The binder covered a largely hydrophobic patch of the target, made up of a β-sheet face, the exposed edge of one strand and a neighbouring loop rich in aromatic residues. The target was a predicted nucleic-acid-binding protein containing a Zn-ribbon, from Bordetella ansorpii.

Target sequence, possibly one domain of the protein: MSYDKPMPLIDVWNRPFWEACREGRLIAQKCLQSGEVWFPPAPISPVSRTEQWEWVHLSGMGRVASWVVFHKGYFKGFSAELPYVVAQIDLQEGPSLLSNLIDVEASEITTGMPVEVVFQNAAEGMLIPCFKKRKDAA

Starting minibinder, 69 residues: GKKHFDFDPDADGIKELAEYAKEQFGEDSEVYKMLKNLEEQLENDDLDEEDEEAFYYAMARAIIMLLNQ

Predicted complex (target, then binder):
Amino acid sequence: MSYDKPMPLIDVWNRPFWEACREGRLIAQKCLQSGEVWFPPAPISPVSRTEQWEWVHLSGMGRVASWVVFHKGYFKGFSAELPYVVAQIDLQEGPSLLSNLIDVEASEITTGMPVEVVFQNAAEGMLIPCFKKRKDAA
Amino acid sequence: GKKHFDFDPDADGIKELAEYAKEQFGEDSEVYKMLKNLEEQLENDDLDEEDEEAFYYAMARAIIMLLNQ
Repeated sequence: MSYDKPMPLIDVWNRPFWEACREGRLIAQKCLQSGEVWFPPAPISPVSRTEQWEWVHLSGMGRVASWVVFHKGYFKGFSAELPYVVAQIDLQEGPSLLSNLIDVEASEITTGMPVEVVFQNAAEGMLIPCFKKRKDAA
Repeated sequence: GKKHFDFDPDADGIKELAEYAKEQFGEDSEVYKMLKNLEEQLENDDLDEEDEEAFYYAMARAIIMLLNQ
């Protein structure tokens, strides 16, 4: 079985996130008291420290904050595409996440570059969120 | 501030980065502990290609923590 993306460790509080990913949807928790959206999934709001939160749908749009370009494989038999880019994505709704930035030349990447989510196949029918450069009107 | 990193370390390179993290943030810092764990993963040689992307993500997380101070 080919394995293209890291498999997540699924727990009781992040399971809804991964289930949404299977449907091509990105979701996160929003504090009902402060309105703050946060990531990764957790039992309580980081602001109010209560269980008063709800799942909300995210646009999947964001901007690159920082990134790392890996130019070589480190383990025997590695076949993943090189160079491999991992980026910190600042989502439009506020939270940040770390993701694979695909379909982009390393030289094209800039701070603030607009990106959008793309779901990629992983093992066991899982879909993993990755990001690609967002092309406005063009 | 530097916002990106072209990174191609071997085990010695990761060790140097870990020592930098220790000097800047202390041996109790999360980033130092992450880098030491990554160094050990490379030295033990008991991982295979299925672990490569997990390694990239862990390395990227540590590096981005250093970039963000």

All structures here were modelled, so every effect on binding is a prediction and not a measurement.

In the starting model, the binder's short N-terminal strand paired with target W67 and V69. Its third helix ran from target Y74, F75 and F78 across the sheet, over target V68, F70, Y84 and V86. Each design was made from the best one so far, called the reference, and compared with it. The starting binder was the first reference.

## Design 1: A60→F

With A60→F, predicted binding came out far weaker than for the reference. Binder A60, in the third helix, had rested its methyl group against target V68, F70 and V86. The mutant could not be placed reliably on the target, which suggested that there was no room for a phenyl ring between helix and sheet.

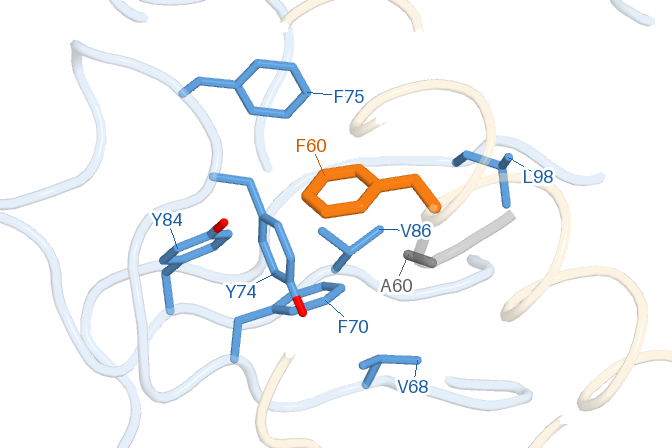
A60→F near target V68, F70 and V86, with the old side chain in gray, the new one in orange and target residues in blue. The close-ups each come from a single predicted structure, whose polar contacts are dashed; only those that persist from model to model count as bonds in the text.

## Design 2: Y57→H/A60→G/I64→M

Swapping in Y57→H/A60→G/I64→M left predicted binding about the same, and the reference stayed. Binder H57 hydrogen-bonded to target Y84, whereas the tyrosine had reached the backbone of target N100. Binder G60 only grazed the alanine's partners, while M64 spread over target W67, V68, V86, A87 and L98. Gains and losses along the helix may have cancelled.

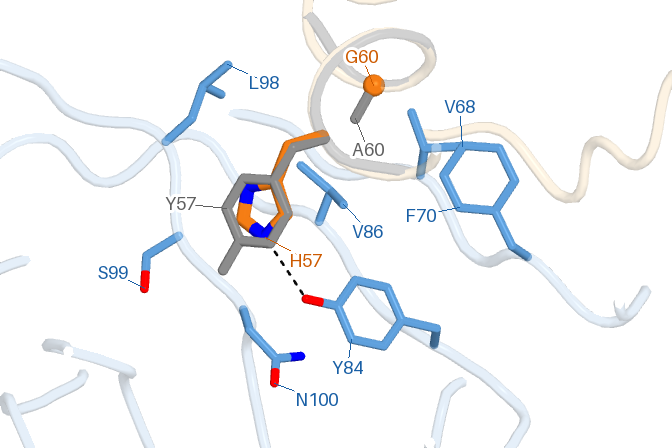
Y57→H and A60→G among target V68, F70, Y84, V86 and N100.

## Design 3: D48→S/Y57→H

Given D48→S/Y57→H, the binder was expected to bind much as before, and neither mutation was kept. Binder D48, in a loop, had only brushed target F75, so little went missing when serine made no lasting contact. Binder H57 again hydrogen-bonded to target Y84 and gave up target L98 and N100. The tyrosine's long reach appeared dispensable.

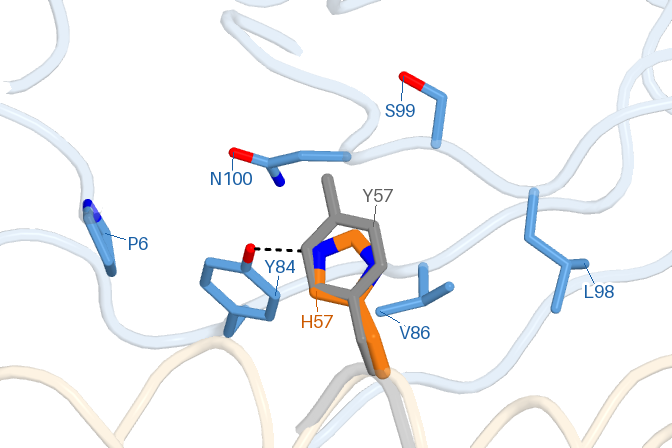
Y57→H beside target Y84, V86, L98, S99 and N100.

## Design 4: E53→G/A60→I

For this binder, E53→G/A60→I hindered predicted binding and was dropped. No dependable model of the complex emerged. Glycine removed the carboxylate that had formed a salt bridge with target K5 and a hydrogen bond with target Y84, while isoleucine put a branched group in the alanine's tight space. Either could have been responsible.

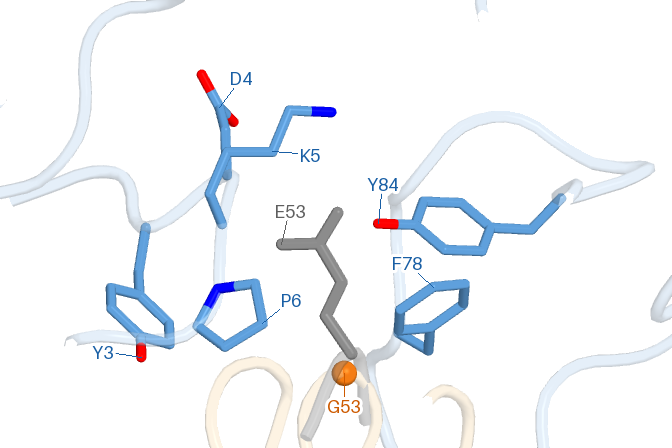
E53→G laid onto the reference pose, near target K5, P6 and Y84.

## Design 5: A60→P

With A60→P, computed binding fell far below that of the reference, and the binder's position on the target became uncertain. Proline is compact, but it lacks the backbone NH needed in the middle of a helix. It probably distorted the stretch lying against target V68, F70 and V86.

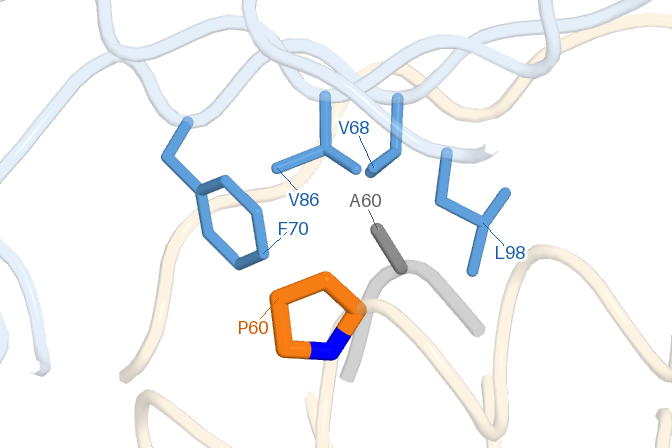
A60→P facing target V68, F70, V86 and L98.

## Design 6: F7→Y

Introducing F7→Y gave an about equally good predicted binder, so F7 stayed. This strand residue had made a backbone hydrogen bond with target V69, whereas tyrosine only skimmed target V69 and F70. The added hydroxyl found no partner on the target and seemed to offer nothing.

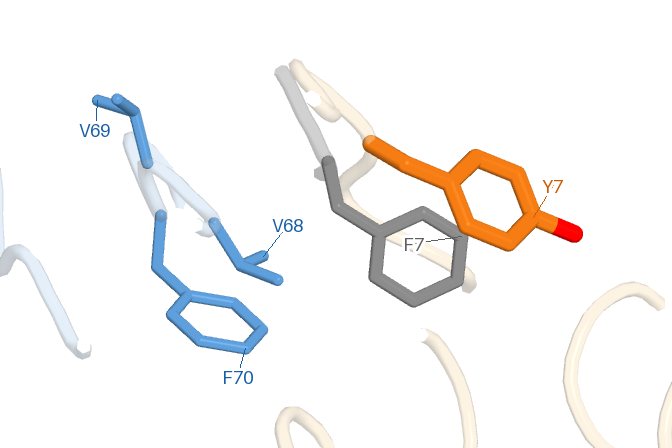
F7→Y alongside target V68, V69 and F70.

## Design 7: D6→E

Once given D6→E, the binder was predicted to bind better, and this design became the reference. Binder E6 kept the aspartate's hydrogen bond to target H71 and also lay against target V69. Its extra methylene plausibly added packing along the strand edge without sacrificing the polar contact, although binder F7 lost its backbone bond to target V69.

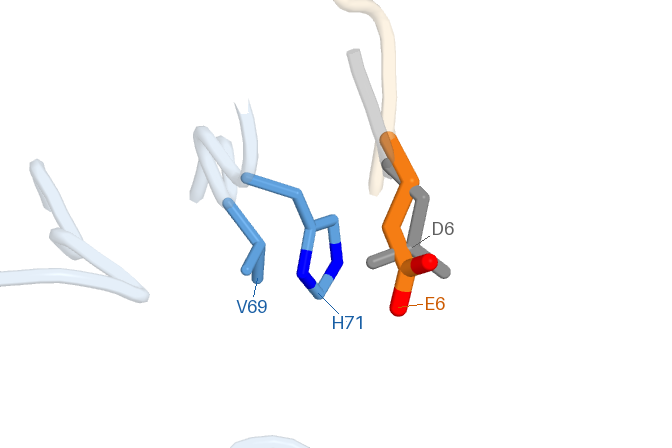
D6→E next to target V69 and H71.

## Design 8: H4→F/E49→D/M59→E

H4→F/E49→D/M59→E hurt modelled binding and was set aside. Binder F4 rested on target W67 as the histidine had, while the shorter D49 lost touch with target G77. Binder E59 gained a hydrogen bond to target Y74 but held a charge against the ring of target F70. Shielding that charge from water may have cost more than the bond returned, though the mutation was not tested alone.

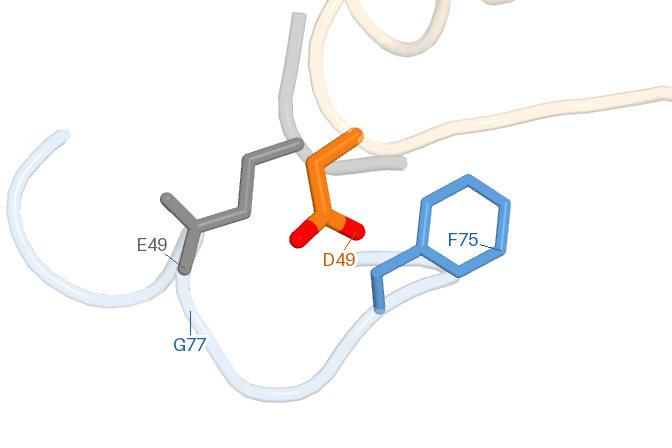
E49→D near target F75 and G77.

## Design 9: F55→M/A60→V

With F55→M/A60→V, predicted binding came out much weaker than for the reference, with no trustworthy bound arrangement. Methionine replaced a binder ring that had leaned on target Y74. Valine may also have been too bulky for position 60, in line with the phenylalanine and isoleucine designs, but the two effects could not be separated.

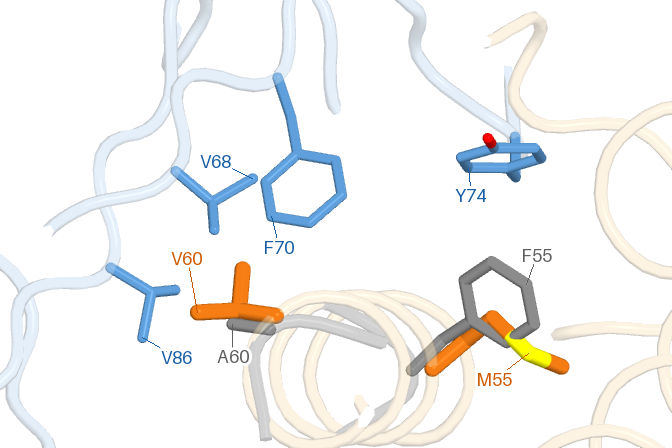
F55→M and A60→V laid onto the reference pose, with target V68, F70, Y74 and V86.

## Design 10: K3→N/E52→V/E53→W

Swapping in K3→N/E52→V/E53→W produced a far weaker predicted binder, which was discarded. Binder N3 preserved the backbone bond to target W67. V52, however, could not reproduce the glutamate's hydrogen bonds to the backbone of target Y74 and F75. Binder W53 touched a broad area but forfeited the salt bridge to target K5 and the hydrogen bonds to target Y3 and Y84. Nonpolar bulk seemed a poor substitute for these polar links.

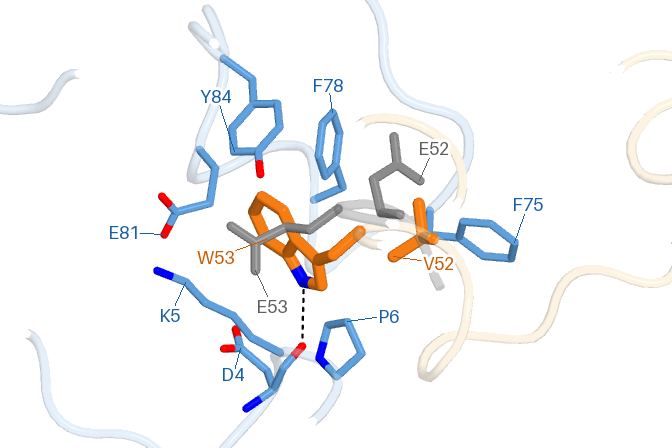
E52→V and E53→W among target K5, P6, F75, F78 and Y84.

## Design 11: E50→L/E53→D/Y56→T

Given E50→L/E53→D/Y56→T, the binder was expected to bind far worse than the reference. Binder position 50 had little contact before or after. D53 still hydrogen-bonded to target Y84 but no longer paired with target K5. The small T56 lost the tyrosine's packing against target Y74 and F78 and its bond to the backbone of target K72. Shortening two side chains that faced the target probably explained the drop.

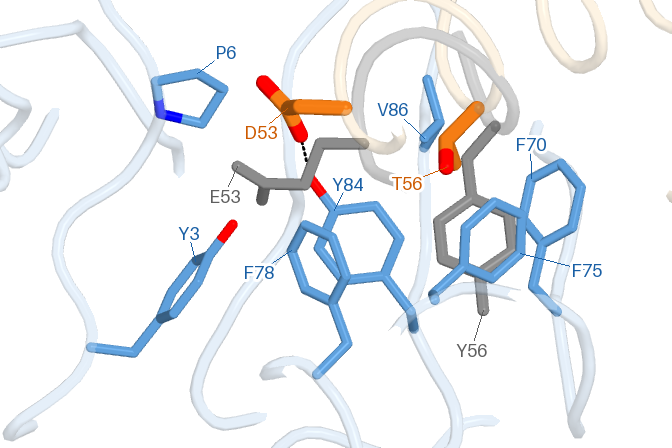
E53→D and Y56→T near target Y3, F70, F78 and Y84.

## Design 12: F5→P/D8→E/E52→M

For this binder, F5→P/D8→E/E52→M impaired computed binding and was not kept. Binder P5, which has no backbone NH, lost the strand bond to target W67, as did binder K3. E8 gave up the aspartate's bonds to the backbone of target H71 and K72, and M52 lost those to target Y74 and F75. Hydrogen bonds thus vanished at all three sites, and any of them may have mattered.

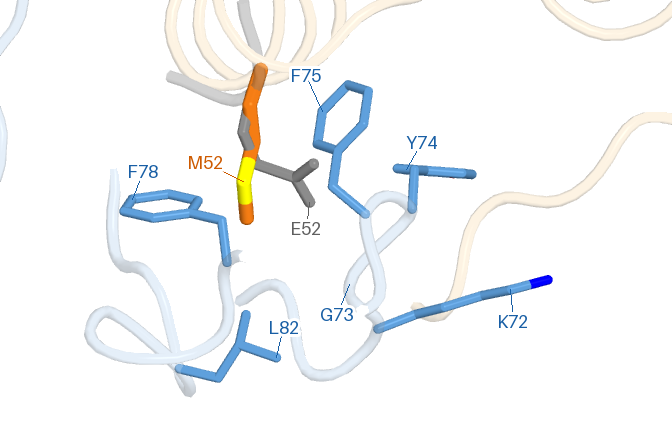
E52→M beside target G73, Y74, F75 and F78.

## Design 13: A60→M

With A60→M, predicted binding was far weaker than for the reference, and the complex could not be modelled with confidence. Methionine is flexible and unbranched, so this result suggested that size alone was enough to disrupt the fit against target V68, F70 and V86.

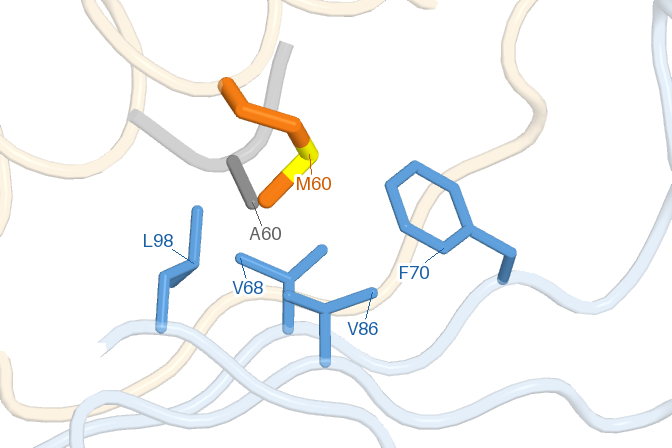
A60→M opposite target V68, F70, V86 and L98.

## Design 14: F5→M/Y56→L

Bringing in F5→M/Y56→L made a stronger predicted binder, which became the reference. Binder M5 kept the backbone bonds to target W67 and V69, and F7 regained its bond to target V69. Binder L56 lost the hydrogen bond to target K72 yet still nestled among target F70, F78 and Y84. Hydrophobic fit appeared to be sufficient there, although neither mutation could be credited alone.

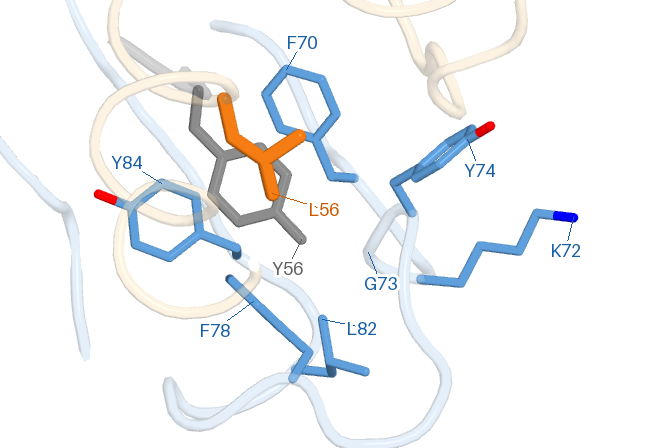
Y56→L among target F70, K72, Y74, F78 and Y84.

## Design 15: E6→M/P9→G/L42→F

When given E6→M/P9→G/L42→F, the binder was predicted to bind about as well as before, and the reference stood. Binder M6 touched target H71 without hydrogen-bonding to it. G9 exchanged the proline's packing for a backbone bond to target Y74, and F42, in the second helix, met that tyrosine as leucine had. These exchanges may have balanced out.

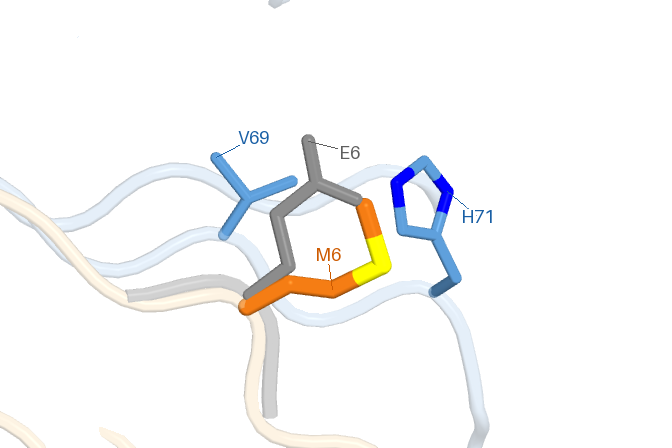
E6→M next to target V69 and H71.

## Design 16: L56→M/N68→V

L56→M/N68→V severely hindered modelled binding and was rejected. Binder M56 retained the leucine's aromatic partners and added target Y74. Near the end of the helix, binder V68 lost the asparagine's hydrogen bond to target Q88 and scarcely reached target S66. That lost bond was the most visible suspect, but the contacts did not fully explain so large a fall.

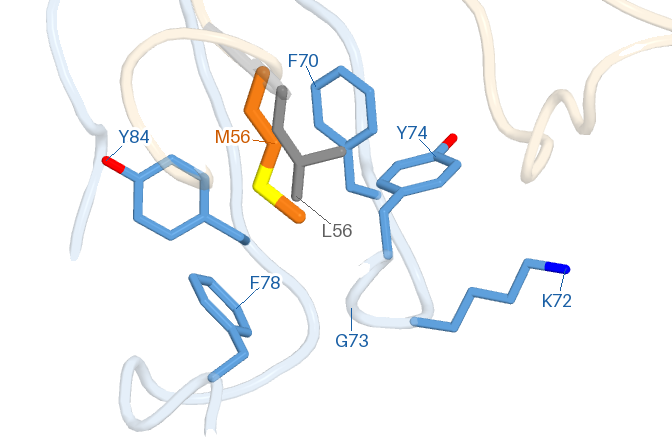
L56→M surrounded by target F70, Y74, F78 and Y84.

## Design 17: K3→H/K33→Q

With K3→H/K33→Q, predicted binding came out stronger, and both mutations entered the reference. Binder H3 made the same backbone bond to target W67 as lysine had, and position 33, in the second helix, stayed clear of the target. Both mutations removed positive charge, but their contacts did not account for the gain.

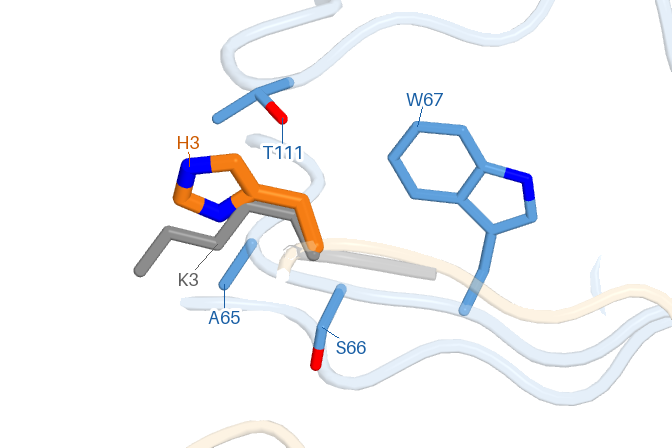
K3→H near target A65, S66, W67 and T111.

## Design 18: K2→P/Y57→M/M59→L

Swapping in K2→P/Y57→M/M59→L strengthened predicted binding, and the design became the reference. Binder position 2 had no steady contact either way. M57 lay against target V86 and S99, giving up the tyrosine's bond to the backbone of target L98. Binder L59 stayed on target F70, which binder I63 now also touched. The helix may have settled more snugly onto the sheet, though no single mutation was isolated.

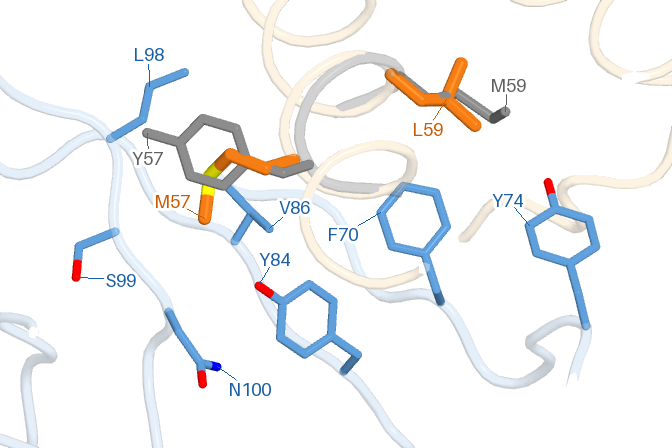
Y57→M and M59→L with target F70, V86, L98 and S99.

## Design 19: E49→D/E52→D/I64→T

Given E49→D/E52→D/I64→T, the binder was expected to bind worse, and the reference was retained. Binder D49 still touched target F75, and D52 kept the bonds to the backbone of target Y74 and F75. The smaller, more polar T64 lost contact with target V68, and binder P9 came away from target Y74. Poorer hydrophobic packing was a plausible cause, though the shorter acids may have contributed.

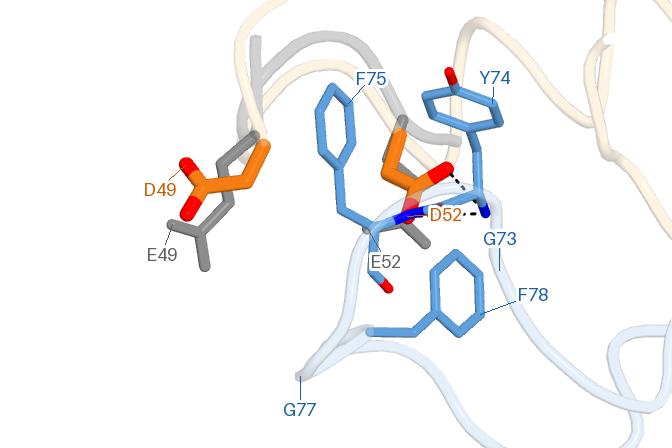
E49→D and E52→D beside target G73, Y74, F75 and F78.

## The final binder

Design 18 was the best overall and was predicted to bind far better than the starting binder. It carried K2→P/K3→H/F5→M/D6→E/K33→Q/Y56→L/Y57→M/M59→L, and its interface was modelled with confidence.

Final sequence: GPHHMEFDPDADGIKELAEYAKEQFGEDSEVYQMLKNLEEQLENDDLDEEDEEAFLMALARAIIMLLNQ

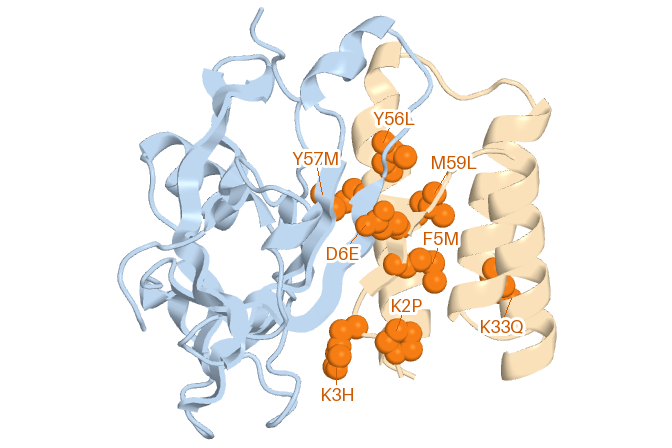
The final complex, with the target in pale blue, the binder in pale orange and side chains that differ from the start as orange spheres.

## What the target wanted

The predictions favoured a helix lying close against target V68, F70 and V86, with a very small residue at binder position 60. Alanine fitted and glycine was tolerated in combination, while every design with a larger residue or proline there fared worse. Around it, the favoured side chains were nonpolar and moderate in size: binder L56 among the target's aromatic rings, and M57, L59, I63 and I64 across the sheet.

At the rim, the models favoured polar groups with specific partners. Binder position 52 suited an acid bonding to the backbone of target Y74 and F75, position 53 a glutamate long enough to reach target K5, and position 68 an asparagine facing target Q88. The binder's strand paired through its backbone with target W67 and V69, and glutamate did better than aspartate at position 6, beside target H71.

The clearest thing to avoid was bulk or proline at binder position 60. Less certainly, since the evidence came from combined mutations, the predictions also disfavoured proline at 5, loss of the acids at 52 and 53, a charge at 59, threonine at 56 or 64, and valine at 68.